# Side-chain changes in a minibinder for DMP12

The target is the DNA mimic protein DMP12 from Pseudomonadota.

Target sequence: MNEHNLLIFCLKDNVSISEYTEMIDWAYKNIQSETVVEITENQIIEYQNRGLWRLVSEITDNWLFGPSEGDWLIDKESILAVKEKLQNSDFSTEPLVKNIIHVLEYAIKNEKTVIFHF

Starting binder sequence: SMFMVVKEFVRRMKEAYRKAGDLEEAREIVEETREYVEEVRDGLAGELVELMREFADDVEAAIGAPLEVLKEVFMRRDDELLALIQEVLERQ

Modelled complex:
């Protein structure tokens, strides 16, 4: 299982975990959850070259975010800004991006942090 | 995989950025990362190894400079590495 790809996720509403490593463990054990998006190495590379991750880093003002290092969205304003940016992008109809938007929507509704575990 | 090696390399280089306020520590991290590259080089395309070495050179040269210089190096070189990975994969 050491070849698990990377994740974009938030915890389900009824899950109360605050420690980062435990959150990651939960996400891998709950890959089937609507709040967990699994991303392959090829997808990470492809979307970096197409500029997807830079759209997020511009919102978070975190230039270190990218395929080699993840980030997280703590507050509702950041999550909403990223969601709107993705919805208005050329990527908005692609299945991966639709799944990411769904996670963002869930997190807004349920006041959850969104984690890009890259 | 080739992607995971590059990802680990860049992660190590970004750690040097995080320690940029301590020049000795930042330089040590870069040197340890150069050693990592030499340990893994036999499993990589030569072009990729050379680009990783150039990346480390640029980071080392930027230690002690304004952080905007180091940021520019990272943004440019990370993009170059990922583009080269895609090129190498497409040849196979």
């Amino acid at each position: 299982m050491n070849e698990h790809n990377l994740l974009i996720f938030c915890l389900k509403d009824n899950v109360s975990i605050s420690e980062y490593t435990e959150m990651i463990d939960w996400a891998y054990k709950n890959i089937q959850s609507e709040t967990v998006v699994e991303i392959t190495e090829n997808q990470i590379i492809e979307y970096q070259n197409r500029g997807l991750w830079r759209l997020v880093s511009e919102i978070t003002d975190n230039w270190l975010f990218g395929p080699s290092e993840g980030d997280w969205l703590i507050d509702k304003e950041s999550i909403l800004a990223v969601k709107e940016k993705l919805q208005n992008s050329d990527f908005s109809t692609e299945p991966l991006v639709k799944n990411i938007i769904h996670v963002l929507e869930y997190a807004i509704k349920n006041e959850k942090t969104v984690i890009f575990h890259f | 995989s080739m992607f995971m090696v590059v990802k680990e390399f860049v992660r190590r280089m970004k750690e040097a950025y995080r320690k940029a306020g301590d020049l000795e520590e930042a330089r040590e991290i870069v040197e340890e990362t150069r050693e990592y590259v030499e340990e893994v080089r036999d499993g990589l395309a030569g072009e990729l190894v050379e680009l990783m070495r150039e990346f480390a050179d640029d980071v080392e040269a930027a230690i002690g400079a304004p952080l905007e210089v180091l940021k520019e190096v990272f943004m440019r070189r990370d993009d170059e590495l990922l583009a080269l990975i895609q090129e190498v994969l497409e040849r196979q």

Every structure and binding effect described here is inferred by computation rather than measured.

## Step 1: Asp78Asn

The Asp78Asn variant shows poorer predicted binding than the starting design. The mutation removes a negative charge from the binder's helix 4 while keeping the side chain's size. Neither version can be placed reliably on the target, so contacts cannot explain the drop. The start remains the running best.

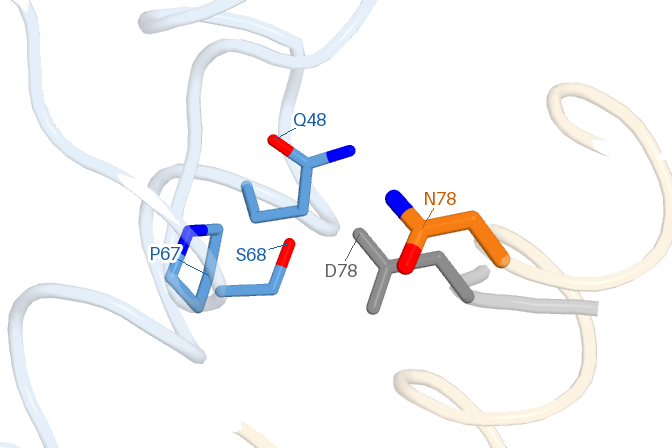
Asp78Asn near target Gln48, Pro67 and Ser68, with the old side chain in gray, the new one in orange and target residues in blue. In every panel, a dashed line is a polar contact in that particular model; a bond that most other predictions lack is treated as absent in the text.

## Step 2: Val10Lys

The Val10Lys mutation is predicted to leave the binder less able to bind the target. A small, branched hydrophobic residue in helix 1 becomes long and positively charged. With the binding geometry uncertain both before and after, the cause stays open. Val10 is kept.

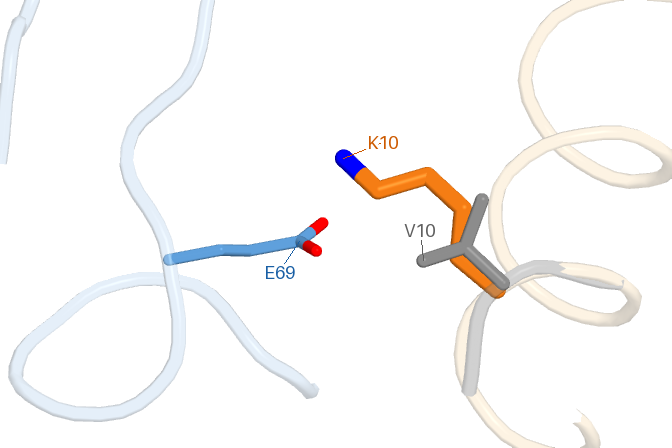
Val10Lys near target Glu69, with the old binder laid onto the new pose.

## Step 3: Phe3Met

Variant Phe3Met behaves as a compromised binder in the predictions. Near the beginning of helix 1, a rigid aromatic ring gives way to a flexible chain. Shape may matter here, since both are hydrophobic, but neither complex is modelled well enough to tell. Phe3 stays.

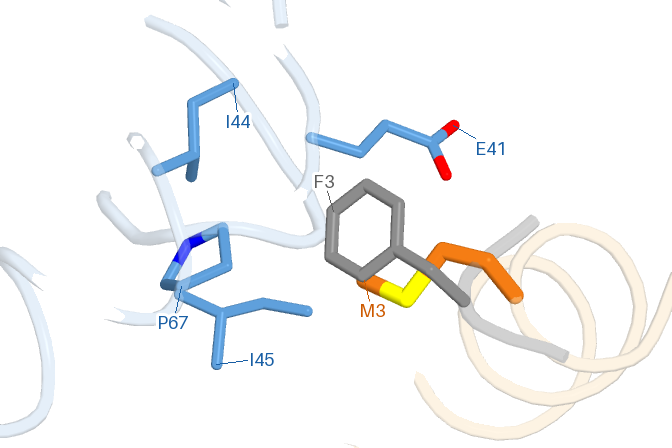
Phe3Met with target Glu41, Ile44, Ile45 and Pro67.

## Step 4: Ile85Leu

Bearing the Ile85Leu substitution, the binder is predicted to bind the target more strongly. It now adopts a well-defined position, with Leu85 in helix 4 resting against Ile45 on a target helix. Leucine branches farther from the backbone than isoleucine and generally suits helices better, so it may steady helix 4 or meet its hydrophobic partner more comfortably. This variant becomes the running best.

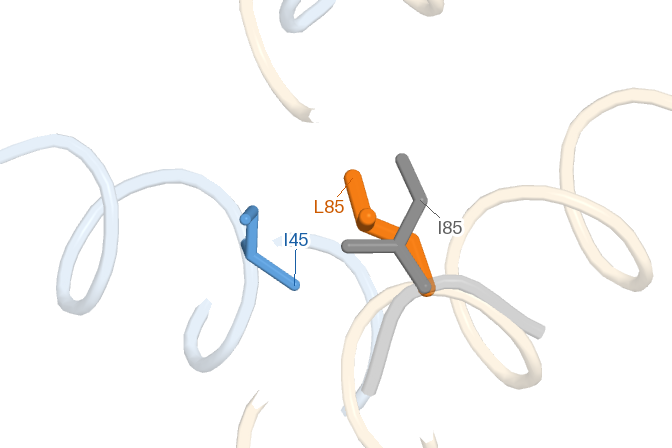
Ile85Leu beside target Ile45.

## Step 5: Leu82Pro

The binder bearing Leu82Pro is expected to stick to the target far worse than the running best. Leu82, in helix 4, lies against target Gln48, and its backbone hydrogen-bonds to target Asn49. With proline, the binder no longer docks convincingly. Proline lacks the backbone NH that a helix relies on and probably distorts this stretch. The mutation is dropped.

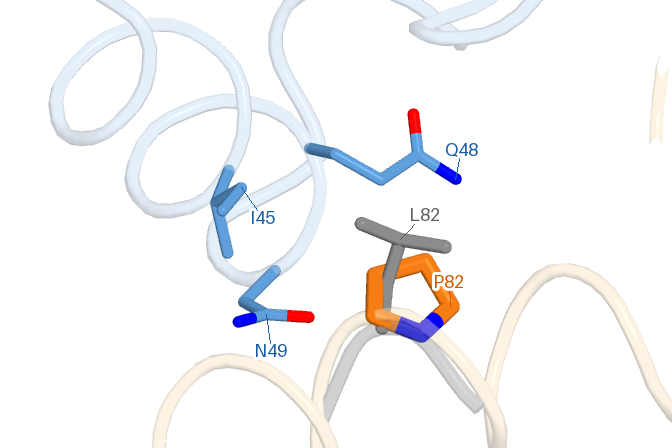
Leu82Pro with target Ile45, Gln48 and Asn49.

## Step 6: Leu85Phe + Leu89Phe

The Leu85Phe + Leu89Phe variant shows much poorer predicted binding. In the running best, Leu85 meets target Ile45, while Leu89, a turn farther along helix 4, only grazes target Asn42 and Ile45. With rings at both sites, the binder's placement becomes uncertain. Crowding against the target helix is plausible, though neither mutation can be blamed alone. Both leucines stay.

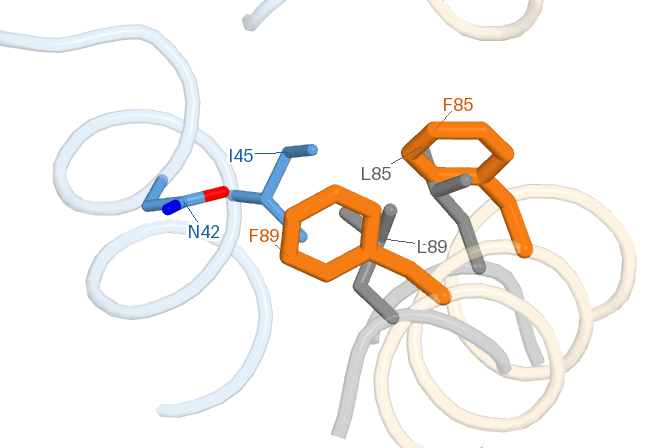
Leu85Phe + Leu89Phe near target Asn42 and Ile45.

## Step 7: Lys7Leu + Arg18Tyr

Lys7Leu + Arg18Tyr is predicted to leave the binder far less able to bind the target. Both sites are in helix 1. Lys7 leans on target Ser68 and hydrogen-bonds to the backbone of target Phe118, while Arg18 forms a salt bridge with target Glu69. Leucine's side chain cannot donate that hydrogen bond, and tyrosine has no positive charge. Either loss could explain why no dependable complex emerges, and the pair is discarded.

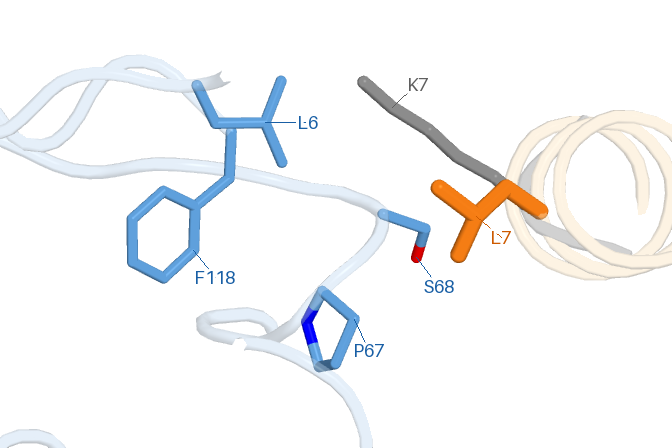
Lys7Leu among target Leu6, Pro67, Ser68 and Phe118.

## Step 8: Leu82Val + Leu89Phe

Variant Leu82Val + Leu89Phe behaves as a weaker binder in the predictions. It has no clear binding arrangement to compare with the old one, where Leu82 meets target Gln48 and Asn49 and Leu89 skims target Asn42 and Ile45. Valine is shorter than leucine and less suited to a helix, which may matter, but the ring at 89 could also contribute. Neither is kept.

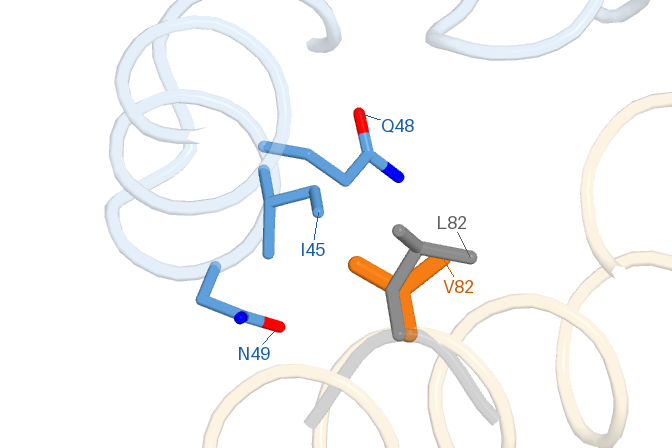
Leu82Val with target Ile45, Gln48 and Asn49.

## Step 9: Met75Phe

Bearing Met75Phe, the binder is computed to bind the target less strongly. This helix 4 residue sits against target Arg54 and Trp63 as either methionine or phenylalanine. Farther along, however, the hydrogen bond from the binder's Leu82 backbone to target Asn49 disappears. The stiffer ring may nudge the helix, where flexible methionine can adapt to its neighbours. Met75 stays.

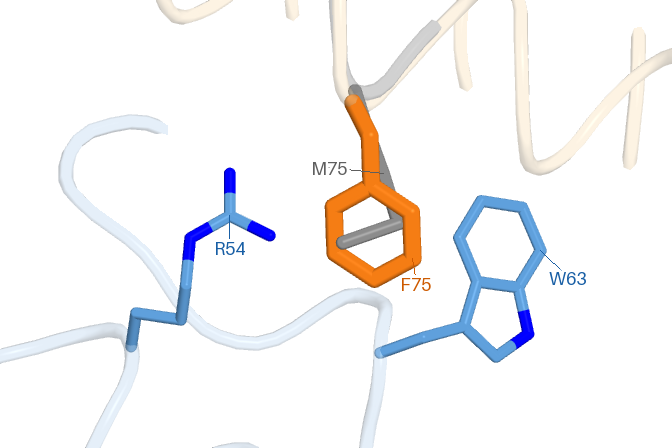
Met75Phe beside target Arg54 and Trp63.

## Step 10: Phe3Leu

The binder bearing Phe3Leu is predicted to stick to the target much worse than the running best. Phe3 nestles into a largely hydrophobic patch formed by target Leu6, Glu41, Ile44, Ile45 and Pro67, whereas the leucine version has no trustworthy placement. Together with Phe3Met, this suggests that hydrophobicity alone is insufficient and that the patch favors a broad, flat ring. Phe3 is retained.

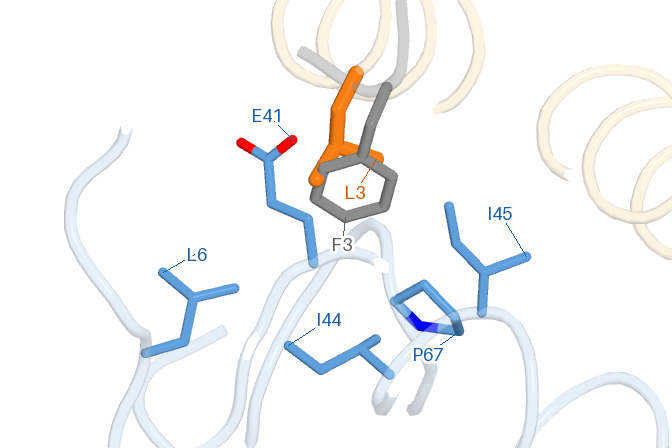
Phe3Leu among target Leu6, Glu41, Ile44, Ile45 and Pro67.

## Step 11: Leu82Lys

The Leu82Lys variant shows far poorer computed binding. The arrangement that holds Leu82 against target Gln48, with its backbone bonded to target Asn49, gives way to an uncertain one. Lysine is comfortable in helices, so the likelier problem is a charge in a partly buried spot suited to a nonpolar side chain. The running best is unchanged.

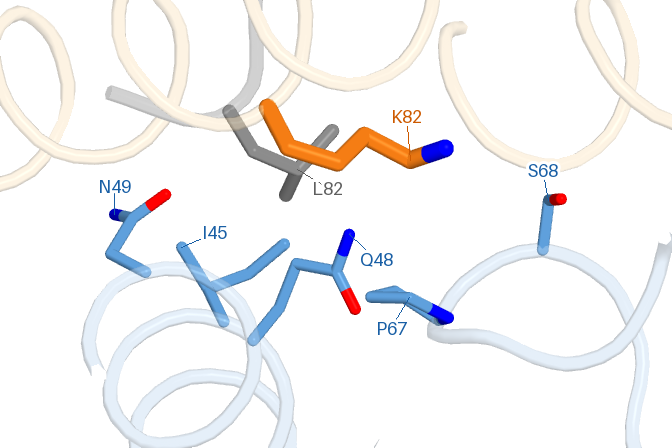
Leu82Lys with target Ile45, Gln48, Asn49, Pro67 and Ser68.

## Step 12: Asp78Glu

Asp78Glu is predicted to leave the binder far better able to bind the target. Asp78 only brushes target Gln48, but Glu78 forms a salt bridge with target Arg54. The backbone of binder Met75 also gains a hydrogen bond to that arginine. The charge is unchanged, so the extra methylene probably supplies the necessary reach, and glutamate's greater preference for helices may help. Glu78 joins Leu85 in the running best.

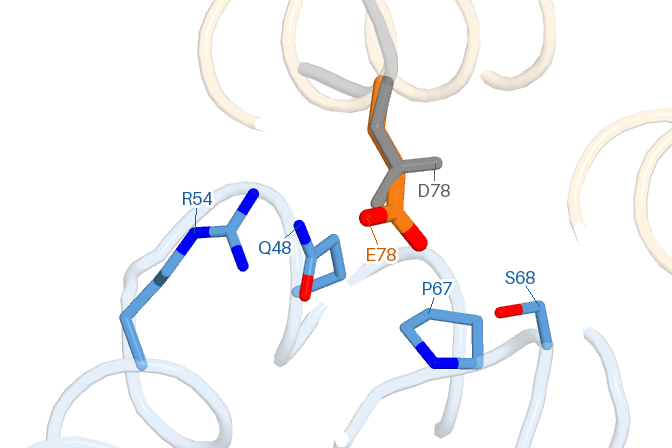
Asp78Glu with target Gln48, Arg54, Pro67 and Ser68.

## Step 13: Glu78Leu

Variant Glu78Leu behaves as a severely compromised binder in the predictions. Leucine gives up the salt bridge to target Arg54 and finds no lasting partner. Elsewhere, binder Ser1 loses its hydrogen bond to target Glu41 and binder Phe3 leaves target Ile44 and Pro67, although binder Arg18 picks up target Leu64. Since leucine also favors helices, the variants at 78 point to negative charge with enough reach as the useful feature. Glu78 stays.

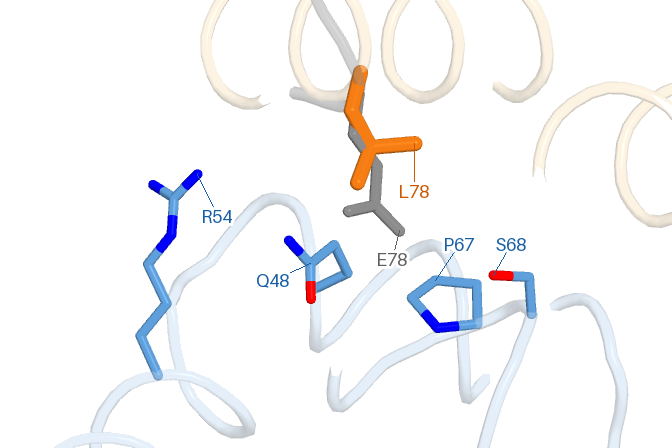
Glu78Leu with target Gln48, Arg54, Pro67 and Ser68.

## Step 14: Arg18Lys + Leu82Trp

Bearing Arg18Lys + Leu82Trp, the binder is predicted to bind the target much more strongly. Lys18 preserves the salt bridge to target Glu69 and adds contact with target Leu64. Trp82 keeps leucine's packing against target Ile45 and Gln48 and its backbone hydrogen bond to target Asn49, while also reaching target Pro67.

The surroundings adjust. Binder Lys7 leaves target Ser68 and gains a hydrogen bond to the backbone of target Pro67. Binder Phe3 loses touch with that proline, and binder Met75 loses its backbone bond to target Arg54. A large ring spanning the target's helix and loop is an appealing explanation for the gain, but its share cannot be separated from that of Lys18. Both mutations enter the running best.

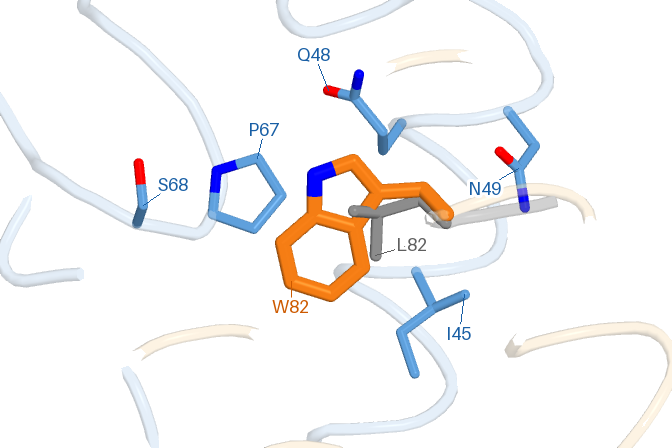
Leu82Trp with target Ile45, Gln48, Asn49, Pro67 and Ser68.

## Step 15: Lys14Leu

The binder bearing Lys14Leu is expected to stick to the target about as well as the running best. In helix 1, Lys14 lies against target Leu64 and hydrogen-bonds to its backbone and to target Ser68. Leucine instead meets target Trp63. Binder Lys7 gains packing and a backbone hydrogen bond with target Ser68, and binder Tyr17 reaches target Leu64, while binder Phe3 and Lys18 lose target Leu6 and Leu64, respectively. These exchanges seem to cancel, and Lys14 is kept.

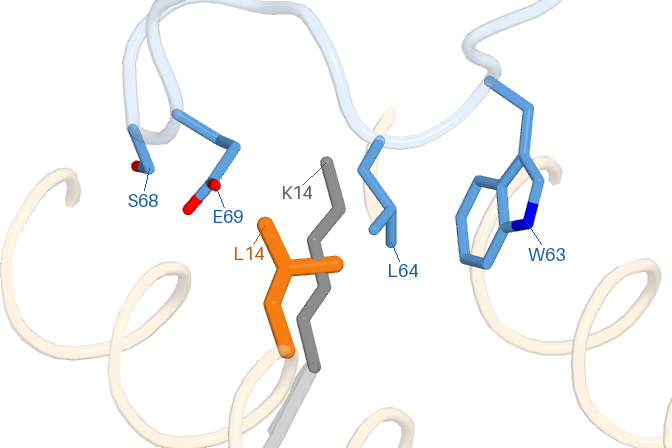
Lys14Leu beside target Trp63, Leu64, Ser68 and Glu69.

## Step 16: Phe3Ala + Lys71Tyr

The Phe3Ala + Lys71Tyr variant shows poorer predicted binding. Where Phe3 covers target Leu6, Glu41, Ile44 and Ile45, alanine makes only glancing contact with Glu41 and Ile45. Position 71, in helix 4, rests on target Trp63 either way.

Binder Lys7 trades its hydrogen bonds to the target backbone for a salt bridge with target Glu41 and packing against target Pro67. Binder Met75 gains target Trp63, and binder Ser1 loses its bond to target Glu41. The missing ring is a likely cause given the other position 3 variants, though Tyr71 is not tested alone. Neither is kept.

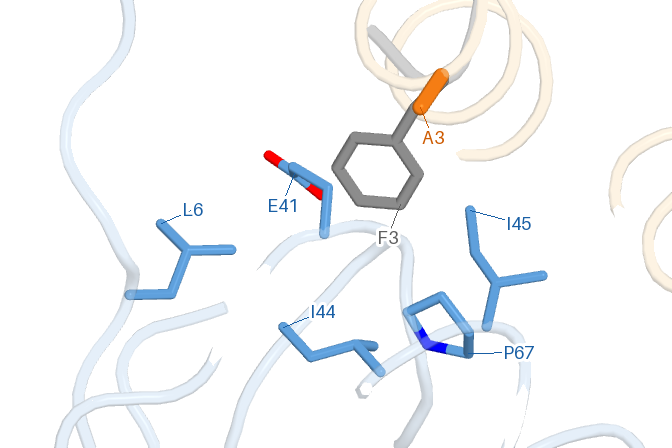
Phe3Ala among target Leu6, Glu41, Ile44, Ile45 and Pro67.

## Step 17: Trp82Gln + Leu85Tyr

Trp82Gln + Leu85Tyr is predicted to leave the binder much less able to bind the target. Gln82 still meets target Gln48 and Pro67 but loses target Ile45 and the backbone bond to target Asn49. Tyr85, like leucine, sits against target Ile45. The whole binder shifts, separating its Ser1 from target Glu41 and its Phe3 from target Ile44, and breaking its Lys7 hydrogen bond to target Pro67. Less hydrophobic surface at 82, more bulk at 85, or both could be responsible. The pair is dropped.

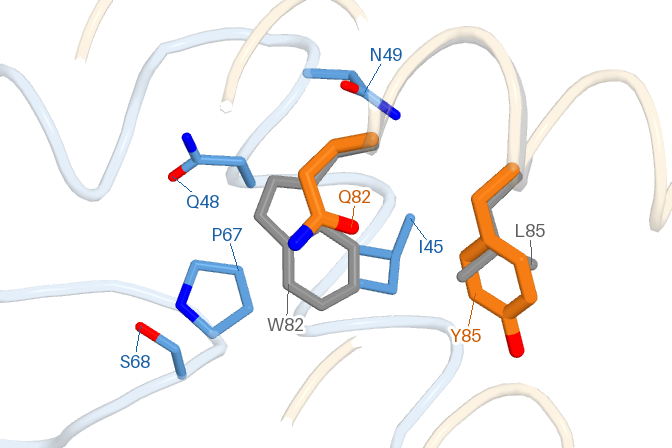
Trp82Gln + Leu85Tyr with target Ile45, Gln48, Asn49, Pro67 and Ser68.

## Step 18: Met4His + Ala83Asn

Variant Met4His + Ala83Asn behaves in the predictions as a binder roughly equivalent to the running best. In helix 1, Met4 hardly reaches target His4 and Glu41, whereas the new histidine lies against target Met1 and Glu3 and hydrogen-bonds to target Glu3 and Glu41. In helix 4, Asn83 keeps alanine's backbone bond to target Asn49 and adds packing there. Binder Ser1 loses its bond to target Glu41. That loss, or the cost of stripping water from polar groups, may offset the new contacts. Neither mutation is carried forward.

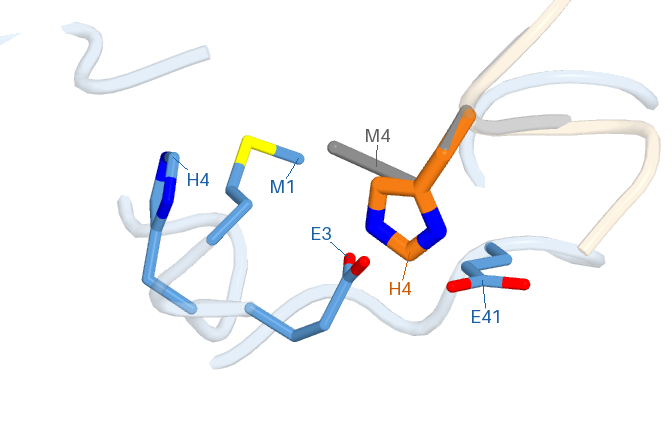
Met4His near target Met1, Glu3, His4 and Glu41.

## The final design

The best design overall comes from step 14 and carries Arg18Lys + Asp78Glu + Leu82Trp + Ile85Leu. Its predicted binding is far better than that of the start, and its interface is modelled with confidence.

Final sequence: SMFMVVKEFVRRMKEAYKKAGDLEEAREIVEETREYVEEVRDGLAGELVELMREFADDVEAAIGAPLEVLKEVFMRREDELWALLQEVLERQ

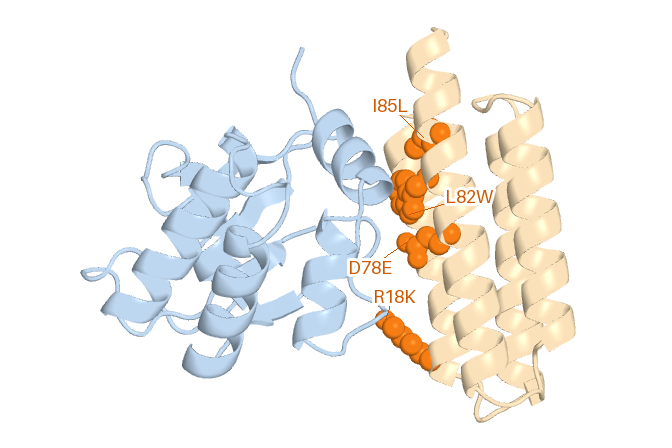
The whole final complex, with the target in pale blue, the binder in pale orange and side chains that differ from the start as orange spheres.

## What DMP12 wants from a binder

The predictions favor well-shaped hydrophobic side chains around target Ile45. At binder position 3, phenylalanine outperforms methionine and leucine. Position 82 appears to suit a large nonpolar residue, with tryptophan, tested alongside Lys18, faring best. At 85, leucine is preferred to isoleucine.

Around that core, they favor complementary charges. Glutamate is the preferred residue at 78, near target Arg54, although in the final model the salt bridge to that arginine comes from neighbouring binder Asp79. A positive residue at 18 pairs with target Glu69, and binder Lys7 donates hydrogen bonds to the target backbone. Binder Tyr17, Lys71 and Phe74 gather around target Trp63, while flexible Met75 lies against target Arg54. Position 14 accepts lysine or leucine, and positions 4 and 83 tolerate a joint polar replacement, though the added contacts bring no clear predicted gain.

The predictions argue against removing the ring at 3 or the charge at 78, and against proline or lysine at 82, lysine at 10 and phenylalanine at 75. Aromatic residues at 85 or 89 and uncharged replacements at 7 and 18 also look unfavorable, with the caution that this evidence comes only from paired mutations.